# Antibody variants against the Pam3 plug protein gp18

The target is a cyanophage baseplate Pam3 plug gp18 domain-containing protein.

Target sequence (residues written without a prefix): MQIIPLRPVPSQTVMATLADQLAQIDVYQKAYGLHLDLYVSNVLLLAGALCQDRNLIVRSRYIGFVGDLCFVDTQGTDDPTYEGLGIRFGLAYIEAGELANSQIS

Starting antibody Fv (heavy chain H:, light chain L:, each numbered sequentially): VH: QITLKESGPTLVKPTQTLTLTCSFSGFSLSTARVRVGWIRQPPGKALEWLALIDRKDKKSHTTSLKTRLTISKDTSKNQVVLTMTNMDPVDTATYYCARLYLQLGKFNIRVDIWGQGTTVTVSS VL: ELVLTQPPSVSAAPGQKVTISCSGSSSNSVIDRVSWYQQLPGTAPKLLIYDNNKRPSGIPDRFSGSKSGTSATLGITGLQTGDEADYYCGTEIIIRNSLVFGGGTELTVL

In silico complex, binder last:
């Protein structure tokens, strides 16, 4: 598992290498939740994904992405909001081998 | 000083319901980054996680026993209660209450404080 | 479902070094954030190592941990007779909010 560092701001872009995939991750707050866009090698793979606590973001939406992303509330089970990013809410990249341990389809 | 103490019956007959109470001090379930749970150990056998509860009343249970287990809390009394229905002699074990801690940034979860355990025997 | 496999027993003489392995049951299993617990005879388990290789306060540095993708290892140097205990690895499946323990390893100091 790789932790993707975030700042507690309403909108940000971060770059990360995730299992040799060059990822750009846009994280932005809307009225009804935190949202995420994912680019790999400058190609948009996923846009406007709703971020939820311990809920996989990519899943079957794009079968070419190795591994997955999720947010974790370190203080409970609340969905992430921008004020808690990097403090209460963490963004994790889950490697394919660790993802298999979850036995979640 | 952080402590957890298990209480409840030490002898239960088959088919009866077991109720165990964990009373803890030195922390509160309203505190961020903590969960309280139950782990058991049959005599001479391995540790088996049973259930967890957090401050927001989110619960999880081991899949094999999910239909038999109930976990609840009383935050004002610093108590967590485990109920296990339809007890069987194979459920004879030492039952531990434990505190789980989550560290931000690493998502490392660990059982950082264990109670002394209570031995429950299930026999006719 | 993840199963953590440990050797049932290990032994070594006082002053020697021993290692205890912990591996996932699937050939593709990646294990991470491994904790180790020591259970002395007749006592509750005690946290020994967390986050693969971190020691809580009060744990001497002769206890060490490491991880290599699919397995974790507890190392104990300068063995003492007081180290005779059962040792368990453990991890959390974060998405399921669940814990998994290994089957345990009995350490005998001969």
């Amino acid at each position: 598992m790789q932790i993707i560092p975030l700042r507690p701001v309403p909108s940000q872009t971060v770059m990360a290498t995730l299992a040799d995939q060059l990822a750009q991750i846009d994280v932005y707050q809307k009225a009804y939740g935190l949202h995420l866009d994912l680019y790999v090698s400058n190609v948009l793979l996923l846009a406007g994904a709703l971020c939820q606590d311990r809920n996989l973001i990519v899943r079957s939406r794009y079968i070419g992405f190795v591994g997955d992303l999720c947010f974790v509330d370190t203080q409970g089970t609340d969905d992430p909001t921008y004020e808690g990013l990097g403090i209460r809410f963490g963004l994790a990249y889950i490697e394919a081998g660790e993802l298999a341990n979850s036995q979640i389809s | 000083q952080i402590t957890l103490k298990e209480s409840g019956p030490t002898l239960v007959k088959p088919t009866q319901t077991l109720t165990l109470t964990c009373s803890f001090s030195g922390f509160s379930l309203s505190t961020a980054r903590v969960r309280v749970g139950w782990i058991r150990q049959p005599p001479g056998k391995a540790l088996e996680w049973l259930a967890l509860i957090d401050r927001k009343d989110k619960k999880s249970h081991t899949t094999s026993l999910k239909t038999r287990l109930t976990i609840s809390k009383d935050t004002s009394k610093n108590q967590v209660v485990l109920t296990m229905t339809n007890m069987d002699p194979v459920d004879t074990a030492t039952y531990y209450c434990a505190r789980l801690y989550l560290q931000l940034g690493k998502f490392n979860i660990r059982v950082d404080i264990w109670g002394q355990g209570t031995t429950v025997t299930v026999s006719s | 479902e993840l199963v953590l496999t440990q050797p049932p027993s290990v032994s070594a003489a006082p002053g020697q070094k021993v290692t205890i392995s912990c591996s996932g049951s699937s050939s593709n299993s990646v294990i991470d954030r491994v904790s180790w617990y020591q259970q002395l005879p007749g006592t509750a388990p005690k946290l020994l190592i967390y986050d693969n290789n971190k020691r809580p306060s009060g744990i001497p540095d002769r206890f060490s941990g490491s991880k290599s993708g699919t397995s974790a290892t507890l190392g104990i140097t300068g063995l003492q007779t007081g180290d005779e205990a059962d040792y368990y690895c453990g991890t959390e499946i974060i998405i399921r909010n669940s814990l998994v323990f290994g089957g345990g390893t009995e350490l005998t100091v001969l």

None of these antibodies has been made or tested; their structures and binding effects are all computed predictions.

## Step 1

L:V30 rests against G97 and E98, and its backbone hydrogen-bonds to G97 and N101. L:R96 lies against S102 and I104. Is predicted binding lost with L:V30H and L:R96Y?

Prediction: Yes, it declines sharply, and the starting design remains the baseline. The variant cannot be placed reliably on the target. Either ring may fit poorly along this helix and the tail after it, but their effects cannot be separated.

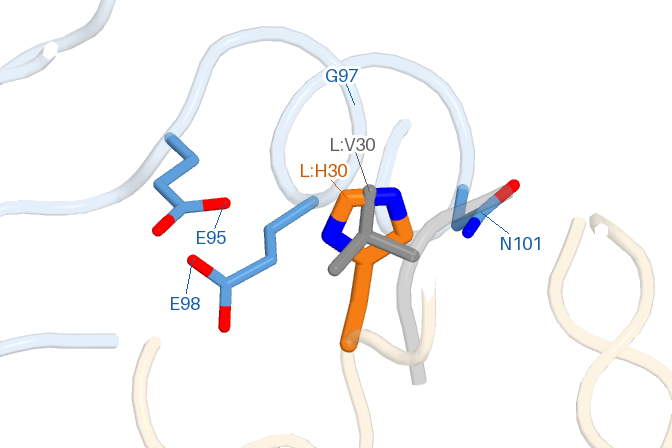
L:V30H beside E95, G97, E98 and N101, with the old side chain gray, the new one orange and target residues blue. Dashes in these pictures mark polar contacts in a single prediction; the text counts only contacts that most of the models share.

## Step 2

H:L102 touches T74, H:F107 nestles among M1, I3, V72, T74, G90 and A92, and L:N28 grazes G97. Do H:L102Y, H:F107Y and L:N28W enhance predicted affinity over the baseline?

Prediction: No, it is diminished, and the mutations are dropped. No dependable binding position emerges. All three side chains grow, so crowding is plausible, and the largely nonpolar patch around H:F107 may not suit a hydroxyl.

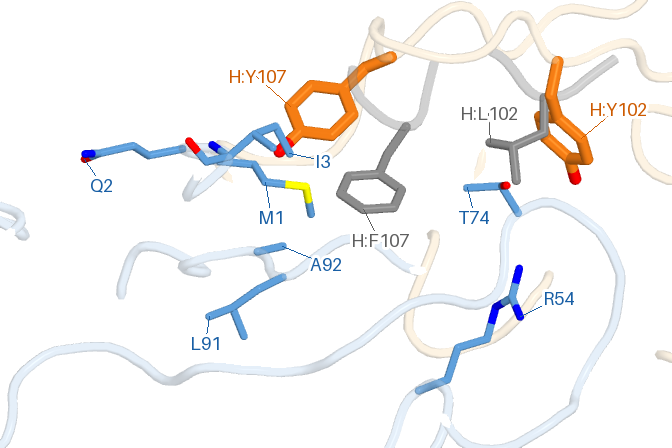
H:F107Y and H:L102Y, overlaid on the baseline's pose, with M1, I3, R54, T74 and A92.

## Step 3

In the CDR-H3 loop, H:L102 touches T74, H:L104 touches T74 and I87, and H:K106 brushes I3. Is predicted binding preserved with H:L102Q, H:L104P and H:K106S?

Prediction: Preserved and improved, making this the baseline. H:Q102 still touches T74 and adds hydrogen bonds to the backbone of D73 and T74. H:P104 has no lasting contact, and H:S106 only skims T74. H:R33 gains a backbone hydrogen bond with Q75, while H:R55 loses its bond there. Glutamine's amide may suit this exposed backbone better than leucine does, though no mutation is tested alone.

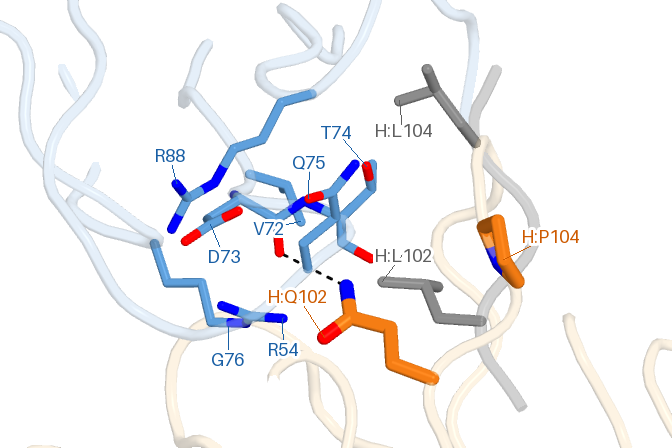
H:L102Q and H:L104P with R54, D73, T74, Q75 and R88.

## Step 4

In the baseline's CDR-L1, L:N28 and L:S29 lightly touch G97, and L:S29 also grazes N101. Do L:N28G and L:S29T damage predicted binding?

Prediction: They do; binding suffers badly, and the baseline stands. The variant has no trustworthy pose, and such faint original contacts do not explain the loss. A flexible glycine or a branched threonine might disturb the loop that presents L:V30.

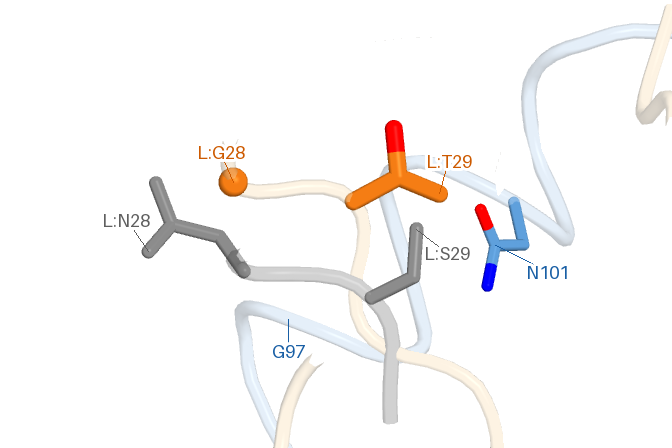
L:S29T and L:N28G near G97 and N101.

## Step 5

H:K56 lies against D78 and forms a salt bridge with it. L:R33 touches M1 and forms a salt bridge with E98. Would swapping the baseline for the H:K56G, L:R33K variant improve predicted binding?

Prediction: No, it is a major setback and is not kept. Neither new residue holds on to the target, and L:V30 loses its backbone bond with G97. The lost salt bridges probably matter. Lysine retains the charge but lacks arginine's reach and broad, flat end.

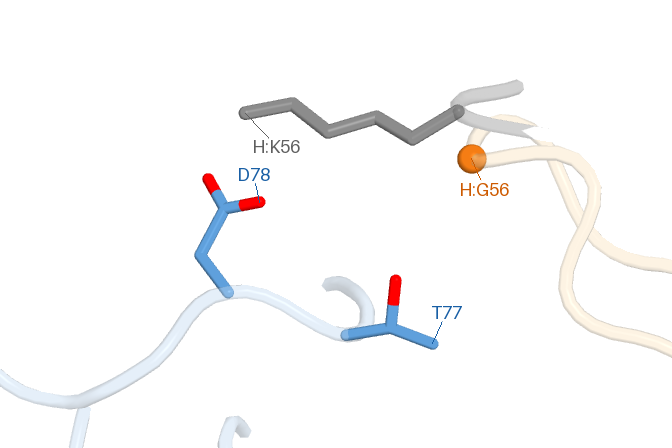
H:K56G beside T77 and D78.

## Step 6

H:R33, in CDR-H1, leans on Q75, and their backbones share a hydrogen bond. How does predicted affinity change with H:R33G?

Prediction: It rises, and H:G33 joins the baseline. The backbone bond survives. H:Q102 trades its bonds to D73 and T74 for one from its own backbone to Q75, H:P104 meets Q75, and the H:G105 backbone bonds to T74. H:D54 loses a bond to T77. Removing the long side chain may let CDR-H3 settle around Q75.

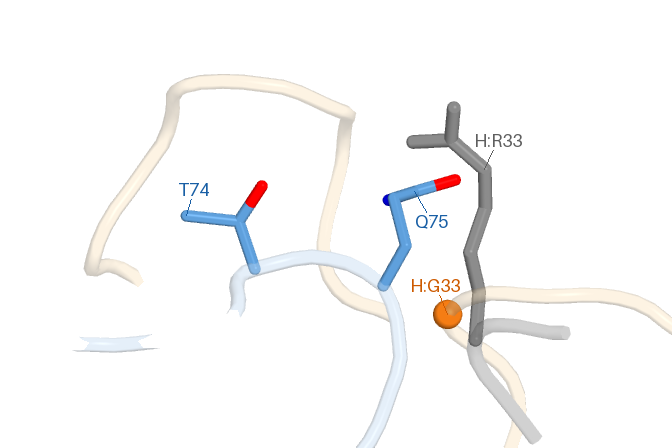
H:R33G next to T74 and Q75.

## Step 7

L:S29 makes only glancing contact with G97 and N101. Is predicted binding lost with L:S29N?

Prediction: No, it is preserved at about the same level, and the baseline keeps serine. L:N29 hydrogen-bonds to N101, but that bond may do little more than replace one with water.

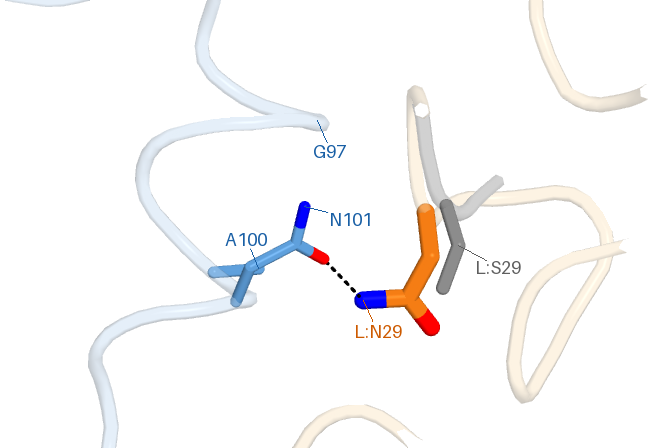
L:S29N with G97, A100 and N101.

## Step 8

H:P104 sits against Q75, and H:S106 just reaches T74. Does the H:P104L, H:S106Q variant show enhanced predicted affinity over the baseline?

Prediction: Yes, enhanced, and both mutations carry forward. H:L104 spans Q75, I87 and R88, while H:Q106 still only brushes T74. Elsewhere, H:Q102 gains a hydrogen bond to R54, and L:D32 gains one to the M1 backbone. Leucine's wider nonpolar contact is a plausible contributor, although the pair is only assessed together.

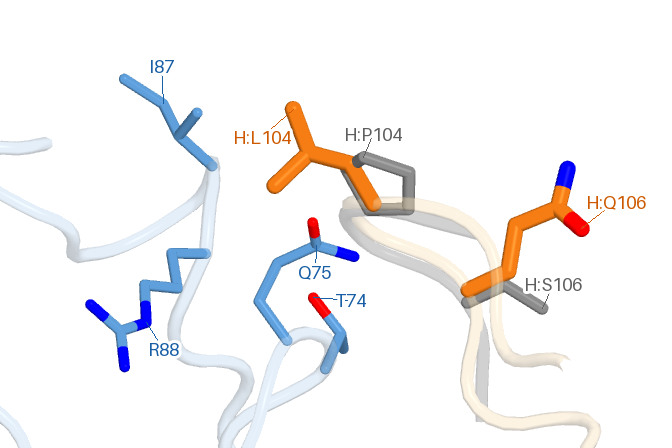
H:P104L and H:S106Q with T74, Q75, I87 and R88.

## Step 9

H:L104 contacts Q75, I87 and R88, and H:F107 covers M1, I3, V72, G90 and A92. L:R96 touches S102 and I104 and bonds to the S102 backbone. Is predicted binding preserved with H:L104Y, H:F107W and L:R96H?

Prediction: No, it is reduced, so the baseline stays. H:Y104 keeps the same neighbors, H:W107 exchanges A92 for T74, and L:H96 retains only its packing against S102. Backbone bonds from H:Q102 to Q75 and from H:G105 to I87 disappear. The larger rings may displace CDR-H3, and histidine may be too short to replace arginine.

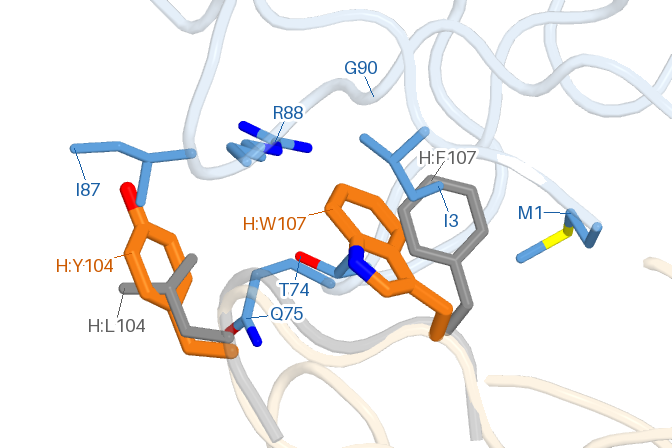
H:F107W and H:L104Y among M1, I3, T74, Q75, I87, R88 and G90.

## Step 10

H:R35 sits close to the target's R54, another positive charge. Does H:R35S damage predicted binding?

Prediction: It does; binding suffers, and arginine stays. H:S35 makes no stable contact, and H:Q102 loses its hydrogen bond to R54, although L:I95 gains contact with the target's C70 and I94. The arginine may support the neighboring CDR-H3 loop enough to outweigh any repulsion.

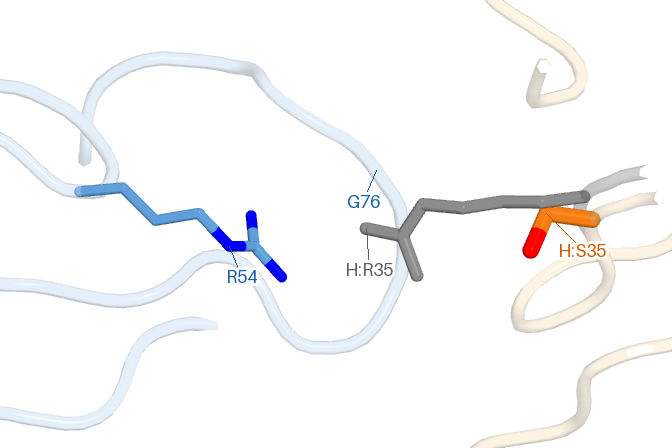
H:R35S near R54 and G76.

## Step 11

The backbone of H:G105 hydrogen-bonds to T74 and to the I87 backbone. Would swapping the baseline for the H:G105Q variant improve predicted binding?

Prediction: No, it is a setback, and glycine remains. H:Q105 keeps the T74 bond, touches I87 and bonds to the G86 backbone, but the backbone pairing with I87 is gone. That pairing may depend on a loop shape or close approach that glycine allows.

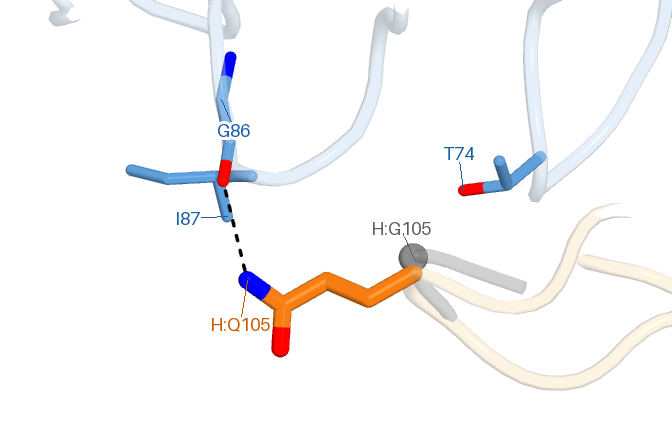
H:G105Q with T74, G86 and I87.

## Step 12

H:G105 bonds to T74 and I87, and L:N28 skims G97. L:D32 hydrogen-bonds to the M1 backbone, close to the similarly charged E98. How does predicted affinity change with H:G105P, L:N28P and L:D32L?

Prediction: It falls steeply, leaving the baseline unchanged. The pose is too uncertain to assign contacts. Proline restricts the backbone and lacks an amide hydrogen, and leucine's side chain cannot hydrogen-bond, so any of the three could contribute.

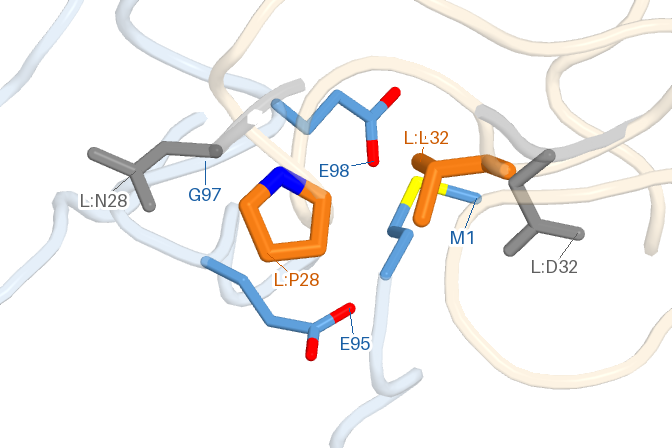
L:D32L and L:N28P, overlaid on the baseline's pose, with M1, E95, G97 and E98.

## Step 13

H:L104 lies across Q75, I87 and R88, H:Q106 grazes T74, and H:F107 contacts M1, I3, V72, G90 and A92. Is predicted binding lost with H:L104P, H:Q106K and H:F107I?

Prediction: Yes, it declines greatly, and the variant is set aside. H:P104 reaches only Q75, H:I107 reaches only M1 and I3, and H:K106 remains peripheral. H:Q102 also loses its backbone bond to Q75. The smaller side chains probably leave nonpolar surface uncovered.

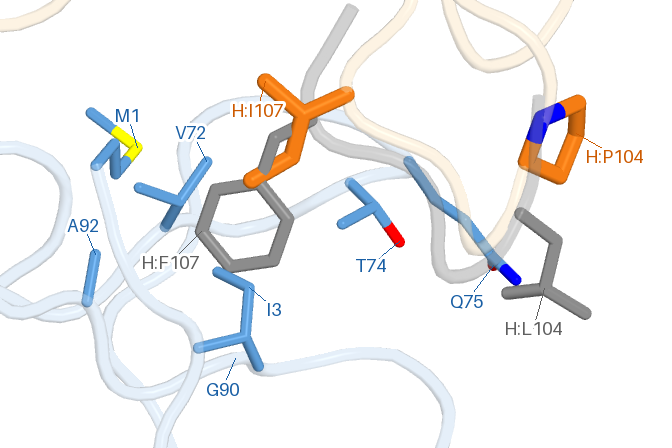
H:F107I and H:L104P with M1, I3, V72, Q75, G90 and A92.

## Step 14

Backbone hydrogen bonds link H:G33 to Q75, and H:G105 to T74 and I87. L:I94 rests on M1 and R54. Do H:G33A, H:G105A and L:I94F enhance predicted affinity over the baseline?

Prediction: No, it is much diminished, and none is kept. L:F94 adds contact with the target's V72 and I94, but both alanines lose the glycines' backbone bonds, and H:Q102 and H:L104 let go of Q75. The added packing apparently cannot offset a looser heavy-chain fit.

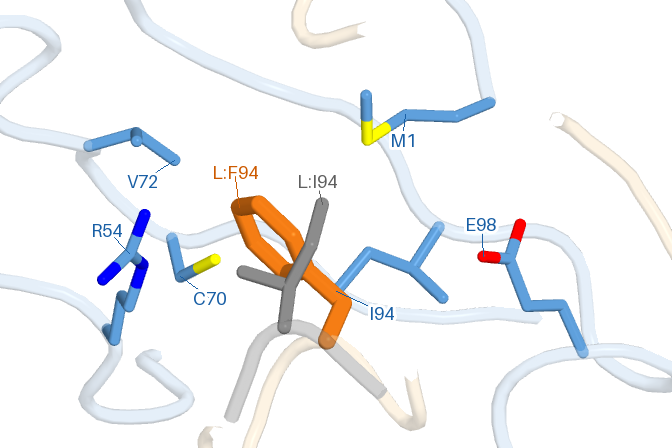
L:I94F among the target's M1, R54, C70, V72, I94 and E98.

## Step 15

H:R35 is near R54, H:L104 touches Q75, I87 and R88, and H:Q106 brushes T74. Is predicted binding preserved with H:R35E, H:L104H and H:Q106H?

Prediction: No, it is strongly reduced, and the baseline holds. H:E35 forms no steady contact with R54 despite its opposite charge. H:H104 loses I87, and H:H106 hardly meets T74. Backbone bonds from H:G33 and H:Q102 to Q75, and from H:G105 to I87, vanish. This suggests that the heavy-chain loops shift, though no single mutation can be blamed.

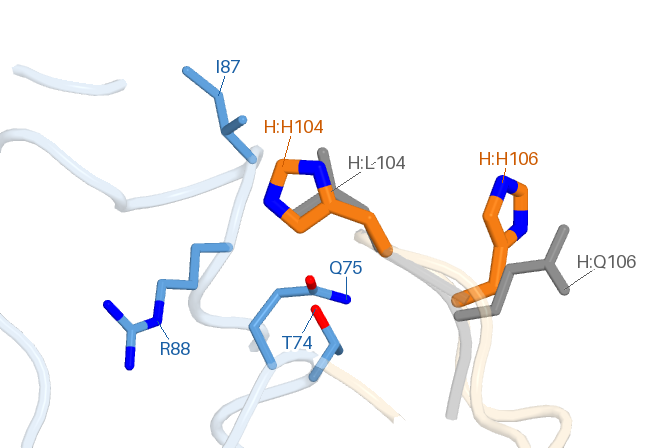
H:L104H and H:Q106H with T74, Q75, I87 and R88.

## What does this target want from a binder?

The best design is the step 8 variant, predicted to bind far better than the start. It carries H:R33G, H:L102Q and H:K106Q, with leucine back at H:104.

Its sequence: VH: QITLKESGPTLVKPTQTLTLTCSFSGFSLSTAGVRVGWIRQPPGKALEWLALIDRKDKKSHTTSLKTRLTISKDTSKNQVVLTMTNMDPVDTATYYCARLYQQLGQFNIRVDIWGQGTTVTVSS VL: ELVLTQPPSVSAAPGQKVTISCSGSSSNSVIDRVSWYQQLPGTAPKLLIYDNNKRPSGIPDRFSGSKSGTSATLGITGLQTGDEADYYCGTEIIIRNSLVFGGGTELTVL

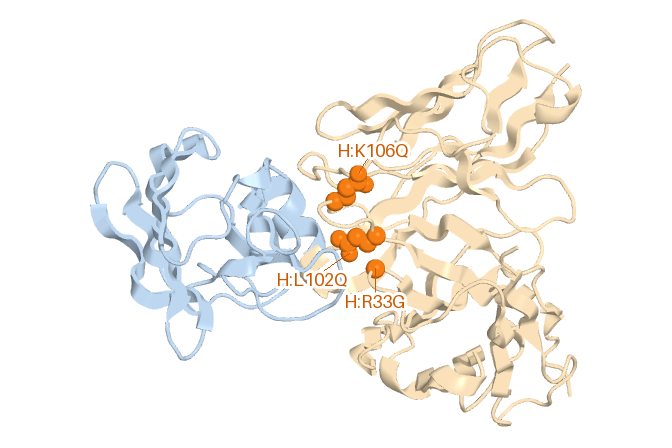
The final complex, with the target pale blue, the antibody pale orange and side chains that differ from the start as orange spheres.

The predictions favor close backbone contact with the target's loops at T74, Q75 and I87, supported by glycines at H:33 and H:105. Beside them, they favor a polar H:Q102 bonding to R54, a nonpolar H:L104 against I87 and R88, and the phenyl ring of H:F107 over M1, I3, V72, G90 and A92. H:106 makes little direct contact.

They also favor positive side chains that reach acidic partners: H:K56 with D78, and L:R33 with E98. On the light chain, L:V30 holds the helix at G97 to N101, L:D32 and L:I94 meet M1, and L:I93, L:I95 and the long L:R96 gather at S102.

Single mutations argue against glutamine at H:105 and against trimming H:R35 to serine merely because it faces a like charge. Combined mutations argue, less specifically, against bulkier rings at the interface, smaller residues at H:104 and H:107, broken salt bridges and a reshaped CDR-L1. In these models, extra side-chain contact does not make up for losing the backbone hydrogen bonds to Q75 and I87.